A phenylalanine sits on a beta strand of the ATP synthase epsilon chain from Myxococcia, among greasy side chains bordered by charged ones. A 64-residue minibinder is modelled against this patch. Every structure and binding effect here comes from computer prediction, not measurement.

Target: MPLTLEIVTPTRLVLRKQVDSFTGPGKLGEFGILPAHRPLLAALRAGLARYSEDGKEHRLAIGPGFAELDNDRIIVLTDEVFEPERLESPEERDEARRNAADDRDKADAAVRSWTGPVTADEFEENVLALEWARARLAALGE

Starting binder: SLKEEIIKLLEAGDPEEAIELLKKLKKESPEEYQKFFRRLIRLLRKNFDNPEIIRALIRYPRSQ

Each round mutates the baseline, the best binder so far.

## Round 1: R42P

Binder R42, in helix 3, forms a salt bridge with target D79. Does R42P weaken or strengthen the predicted grip?

Result: It weakens it greatly, so the baseline stays. Proline makes no lasting contact, and binder P61 slips off target P10. Lacking a backbone NH, proline probably disrupts the helix.

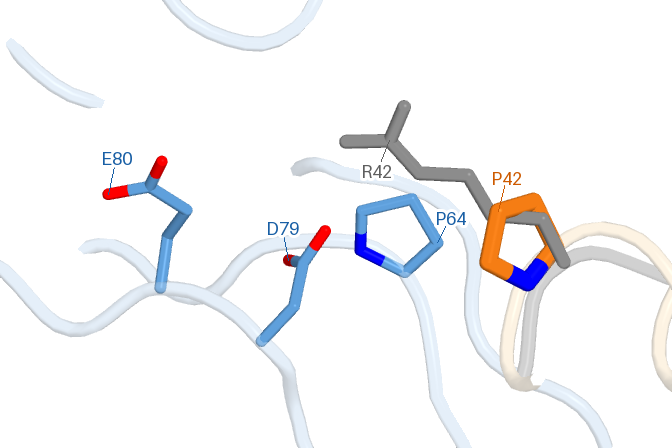
R42P near target P64, D79 and E80, with the old side chain gray, the new one orange and target residues blue. Throughout, dashed lines are the polar contacts of just the one model drawn; the text counts only contacts that most of the models share.

## Round 2: R38K and R45V

In helix 3, R38 rests against target D79, while R45 touches target P64 and hydrogen-bonds through its backbone to target K27. Would R38K with R45V strengthen binding?

Result: Yes, predicted binding improves, and both join the baseline. K38 adds a salt bridge to target E80. V45 keeps the backbone bond and also meets target G65 and F66, a surface suited to a compact, greasy side chain. Either mutation could be responsible.

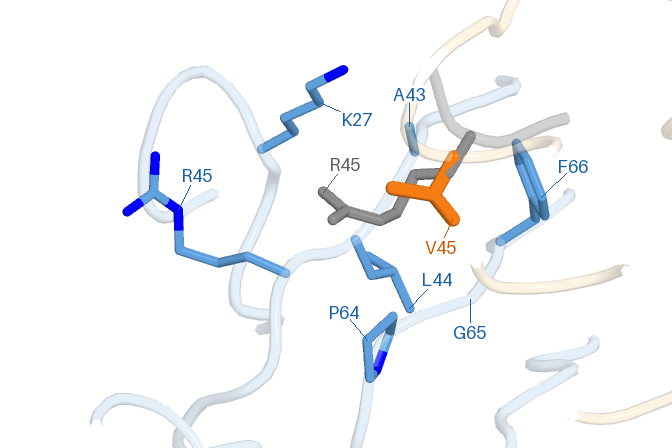
R45V beside target K27, P64, G65 and F66.

## Round 3: R59M

R59, in helix 4, pairs with target E68 in a salt bridge. What is the effect of R59M?

Result: Negative, as modelled, and it is dropped. Methionine only grazes target E68 and I75, probably leaving the glutamate short of a polar partner.

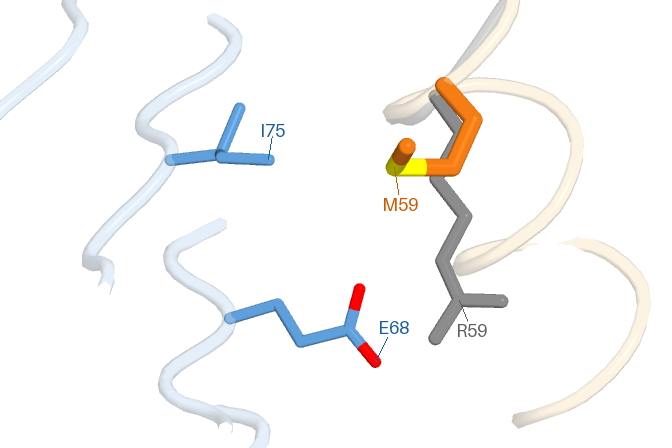
R59M with target E68 and I75.

## Round 4: I58W

I58, in helix 4, nestles among target F66, E68, I75 and L77. What happens to binding with I58W?

Result: It likely falls steeply, so I58 stays. Tryptophan reaches target L41 and A67 as well, but its bulk may keep the helix from seating properly.

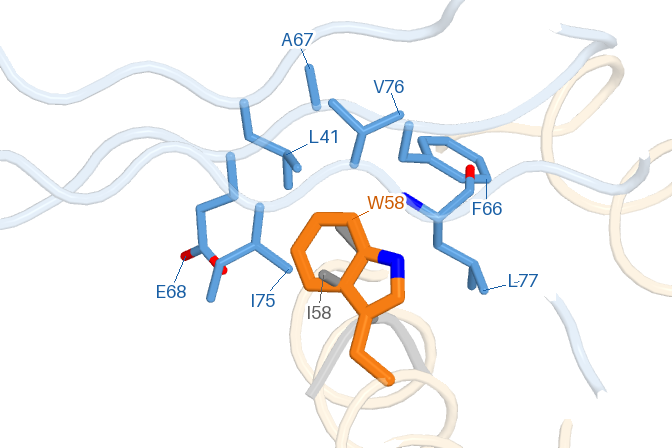
I58W among target L41, F66, E68, I75 and L77.

## Round 5: F48W

F48, in the loop between helices 3 and 4, covers target L41, A43 and F66. Should F48W bind worse than the baseline?

Result: No, it is predicted to bind about the same, and is not adopted. Tryptophan keeps L41 and F66 but loses A43. This spot seems to accept either ring.

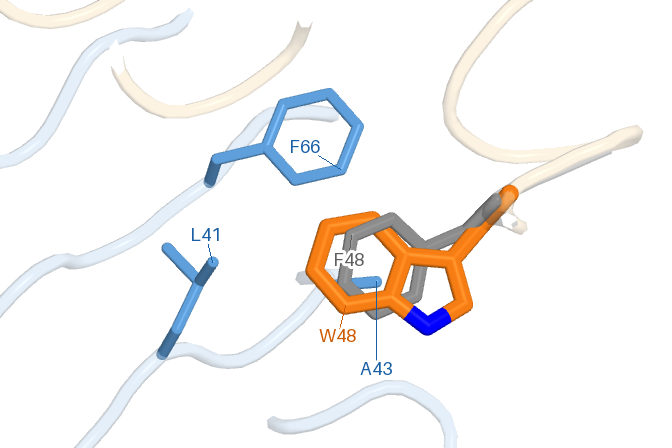
F48W against target L41, A43 and F66.

## Round 6: V45A

Binder V45 lies against target P64, G65 and F66, its backbone bonded to target K27. Does V45A loosen or tighten the grip?

Result: It loosens the predicted grip, and valine stays. Alanine retains the backbone bond and F66 but loses P64 and G65, suggesting that valine's extra methyl groups fill useful space.

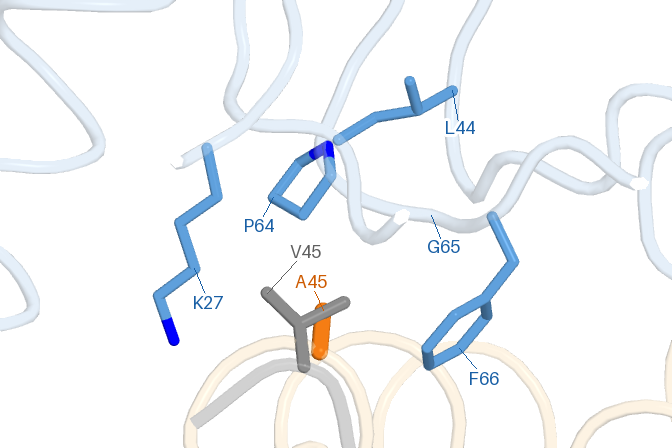
V45A near target K27, P64, G65 and F66.

## Round 7: Q34F and R55K

Q34, in helix 3, touches target T11. R55, in helix 4, leans on target L41 and E68 and forms a salt bridge with the latter. Would Q34F with R55K strengthen binding?

Result: No, modelled binding weakens, and both are dropped. F34 adds target P10, while the shorter K55 keeps only L41. Losing E68 is a plausible cause, though the phenylalanine may contribute.

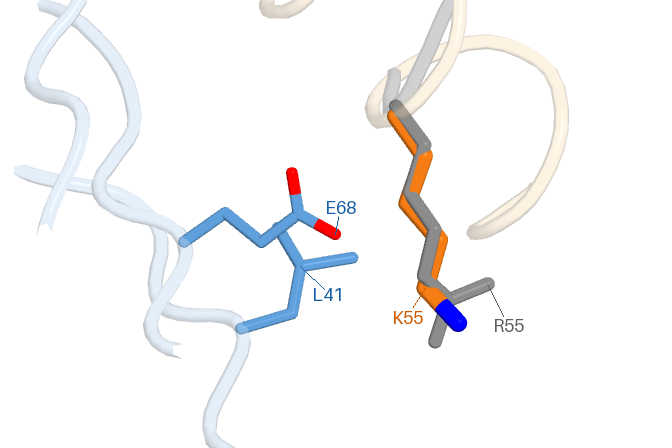
R55K with target L41 and E68.

## Round 8: Y33W and R55N

Y33, in helix 3, rests on target P10 and hydrogen-bonds to its backbone, while R55 spans target L41 and E68. What is the effect of Y33W with R55N?

Result: Strongly negative in the prediction, so neither is kept. W33 touches P10 without the hydrogen bond, N55 hardly reaches either partner, and binder I58 loses E68. The blame cannot be divided.

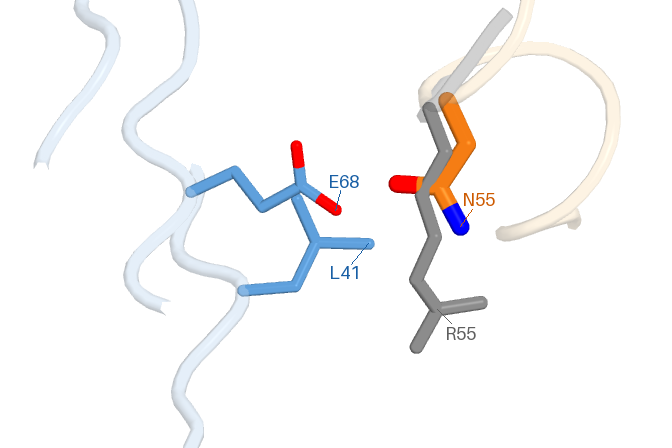
R55N with target L41 and E68.

## Round 9: Q34N and R42I

Binder Q34 meets target T11, and R42 now touches target L128 besides its salt bridge to D79. What happens with Q34N and R42I?

Result: Binding likely stays put, as does the baseline. N34 still meets T11, and I42 gives up the bridge but lies against target P64 and L128. Greasy contact may compensate, which points to proline's backbone as the trouble in round 1.

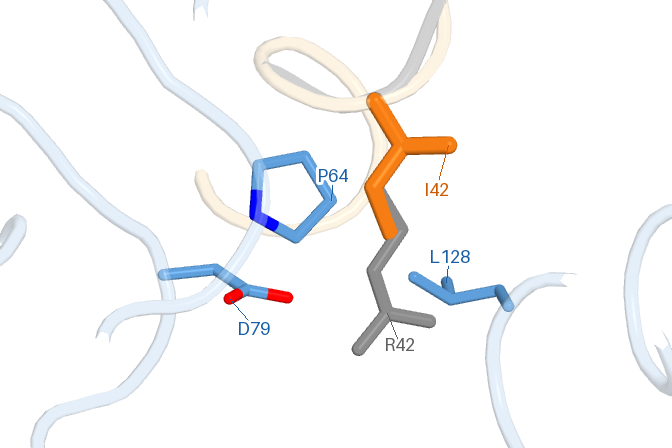
R42I among target P64, D79 and L128.

## Round 10: F37L and I58K

F37, in helix 3, covers target P10 and L77, and binder I58 sits among target F66, E68, I75 and L77. Should F37L with I58K bind worse?

Result: Yes, far worse by prediction, and both are discarded. The binder cannot be placed reliably, so its new contacts are unknown. Burying a charge in a greasy patch could be costly, as could losing the ring.

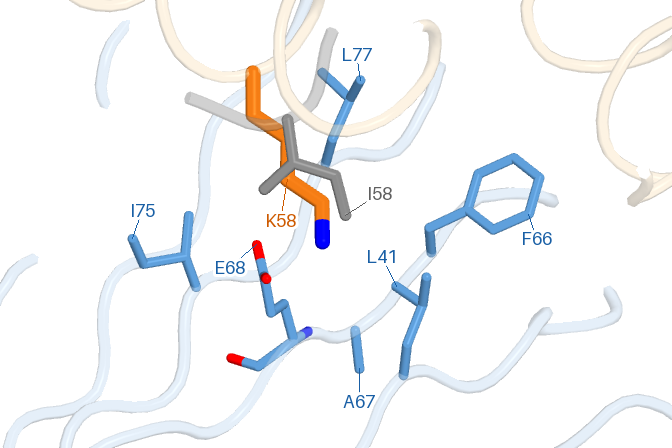
I58K with target F66, E68, I75 and L77.

## Round 11: R62A

R62, in helix 4, touches target I75 and forms a salt bridge with target E6, but also sits near target R16 and R73. Does R62A weaken or strengthen the grip?

Result: It strengthens the predicted grip and enters the baseline. Alanine keeps only I75, and binder Y33 picks up target T11. Relief from the neighbouring positive charges apparently outweighs the lost bridge.

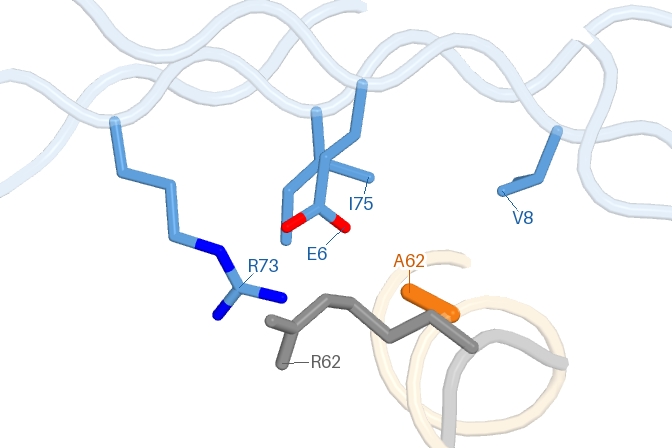
R62A near target E6, V8, R73 and I75.

## Round 12: Q34E and P61A

Binder Q34 touches target T11, while P61, in helix 4, only brushes target V8, T9, P10 and L77. Would Q34E with P61A strengthen binding?

Result: Yes, in the model, and both are carried forward. E34 keeps T11 and A61 settles against L77. Binder K38 and Q64 engage target P10 as Y33 eases away. Removing proline may relax the helix, but neither mutation is tested alone.

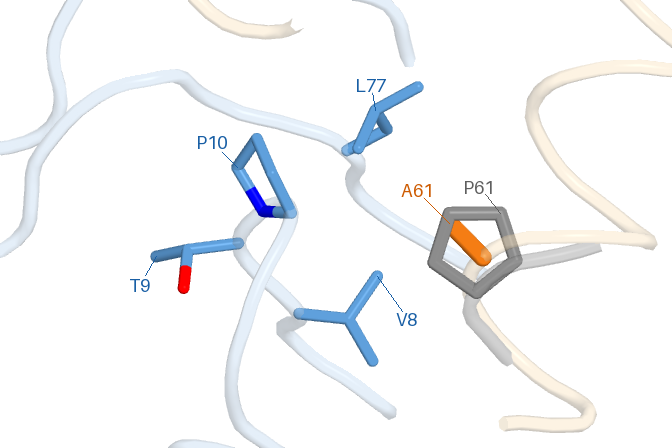
P61A beside target V8, T9, P10 and L77.

## Round 13: E28Q and R59H

E28, in helix 2, has no persistent target contact, and R59 pairs with target E68. What is the effect of E28Q with R59H?

Result: Neutral, as computed, so the baseline stands. Q28 stays out of contact, while H59 touches and hydrogen-bonds to E68. Unlike methionine, histidine still offers a polar partner, which may be enough.

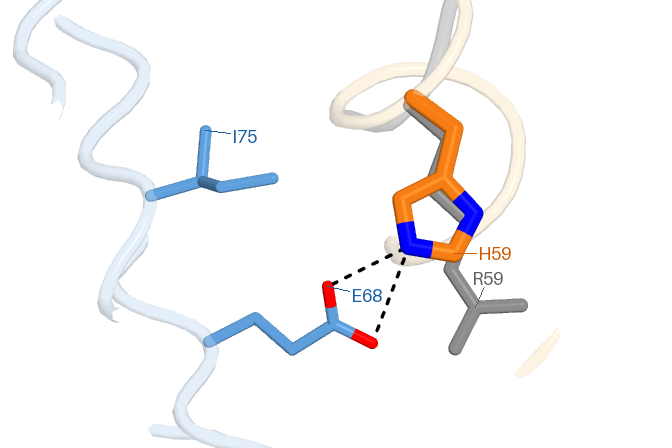
R59H with target E68 and I75.

## Round 14: Y33G and E34K

Binder Y33 now just skims target P10, and E34 touches target T11. What happens with Y33G and E34K?

Result: Binding likely drops, and neither is kept. G33 loses contact, K34 keeps T11, and binder K38 and Q64 lose hydrogen bonds to the backbones of target D79 and P10, respectively. Glycine may loosen helix 3, though the charge reversal could also matter.

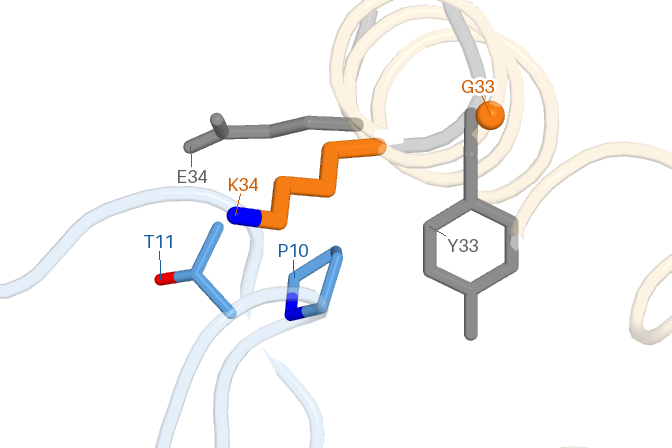
Y33G and E34K near target P10 and T11.

## Round 15: K8A and Y33F

K8, in helix 1, makes no regular target contact, and Y33 grazes target P10. Should K8A with Y33F bind worse?

Result: No, predicted binding is about level, and the baseline is unchanged. A8 stays clear, while F33 rests against target P10 and T11. The tyrosine hydroxyl looks dispensable at this stage.

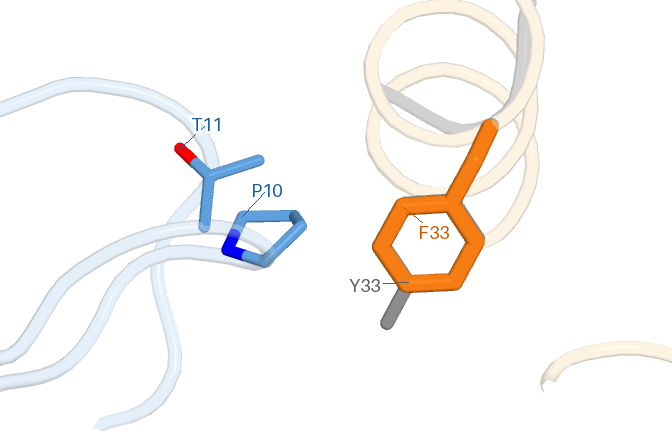
Y33F beside target P10 and T11.

## Round 16: Y33R

Binder Y33 has only its light touch on target P10. Does Y33R weaken or strengthen the grip?

Result: It weakens the predicted grip, so tyrosine stays. R33 hydrogen-bonds to the P10 backbone, and binder K3 and R39 gain salt bridges to target D121. However, binder K38 loses P10 and its bond to the D79 backbone, and R55 no longer leans on target E68. The binder may be shifting into a poorer fit.

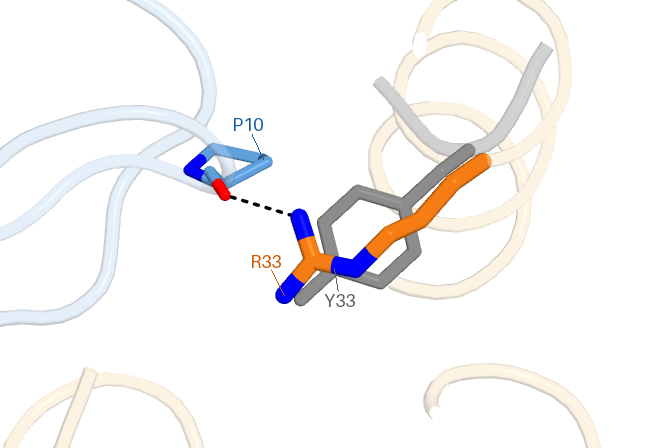
Y33R next to target P10.

## Round 17: R42K and R59H

Binder R42 pairs with target D79 and touches target L128, while R59 pairs with target E68. Would R42K with R59H strengthen binding?

Result: No, modelled binding stays roughly where it was, and neither is adopted. K42 keeps both partners and adds target P64, and H59 again hydrogen-bonds to E68. Both seem to preserve the chemistry that counts.

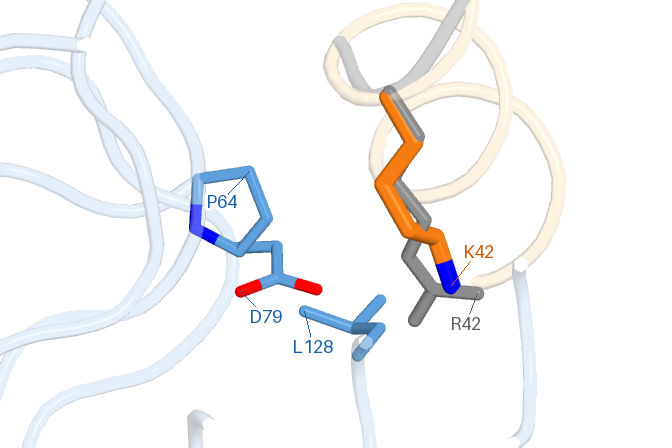
R42K among target P64, D79 and L128.

## Round 18: I53V and R59H

I53, in helix 4, has no stable target contact, and R59 has its salt bridge to target E68. What is the effect of I53V with R59H?

Result: Neutral in the prediction, leaving the baseline in place. V53 stays off the target and H59 bonds to E68. Binder F48 loses target L41 and F66, and the contacts do not explain why this costs so little.

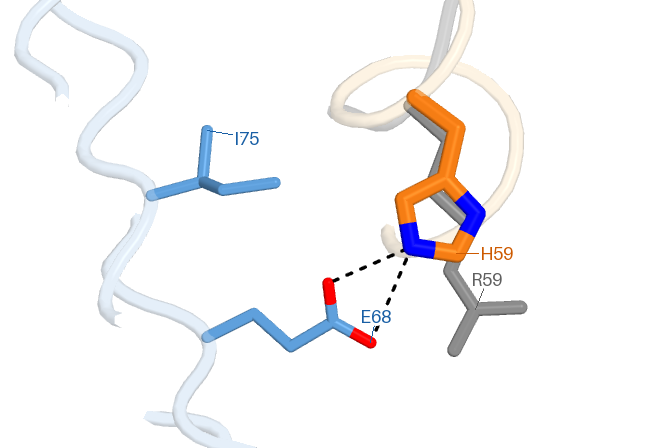
R59H beside target E68 and I75.

## What this target wants

The best design comes from round 12 and carries Q34E, R38K, R45V, P61A and R62A. It is predicted to bind far better than the start, with a confidently modelled interface.

Final binder: SLKEEIIKLLEAGDPEEAIELLKKLKKESPEEYEKFFKRLIRLLVKNFDNPEIIRALIRYAASQ

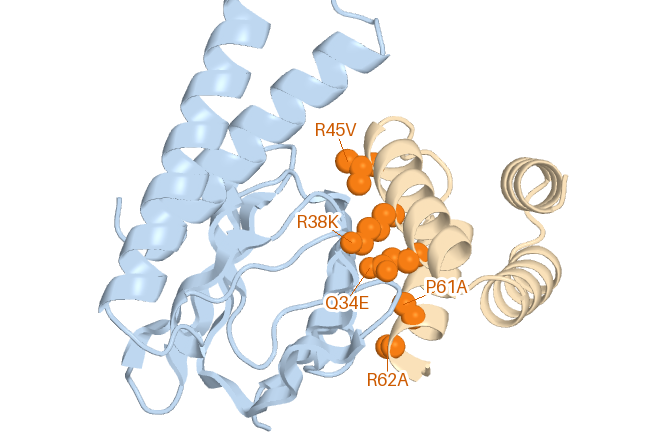
The final complex, with the target pale blue, the binder pale orange and side chains that differ from the start as orange spheres.

The predictions favor a snug hydrophobic core. Binder F37 and I41 cover target P10 and L77, while L44, V45, F48, I54 and I58 surround target F66. Size matters: valine beats alanine at binder position 45, and isoleucine far outdoes tryptophan at 58, although 48 accepts either ring tried.

Around the rim, they favor a polar partner for target E68, with arginine or histidine at binder position 59. Arginine at 55 and lysine at 38 are worth retaining, though each is only changed alongside another mutation. Position 42 accepts arginine, lysine or isoleucine, and 33 does well with tyrosine or phenylalanine. Alanines at 61 and 62 suit the surface by target L77 and I75.

The modelling argues against proline in the middle of helix 3, a bulky or probably a charged side chain at binder position 58, arginine at 33, and arginine at 62, where the target's own arginines lie close by.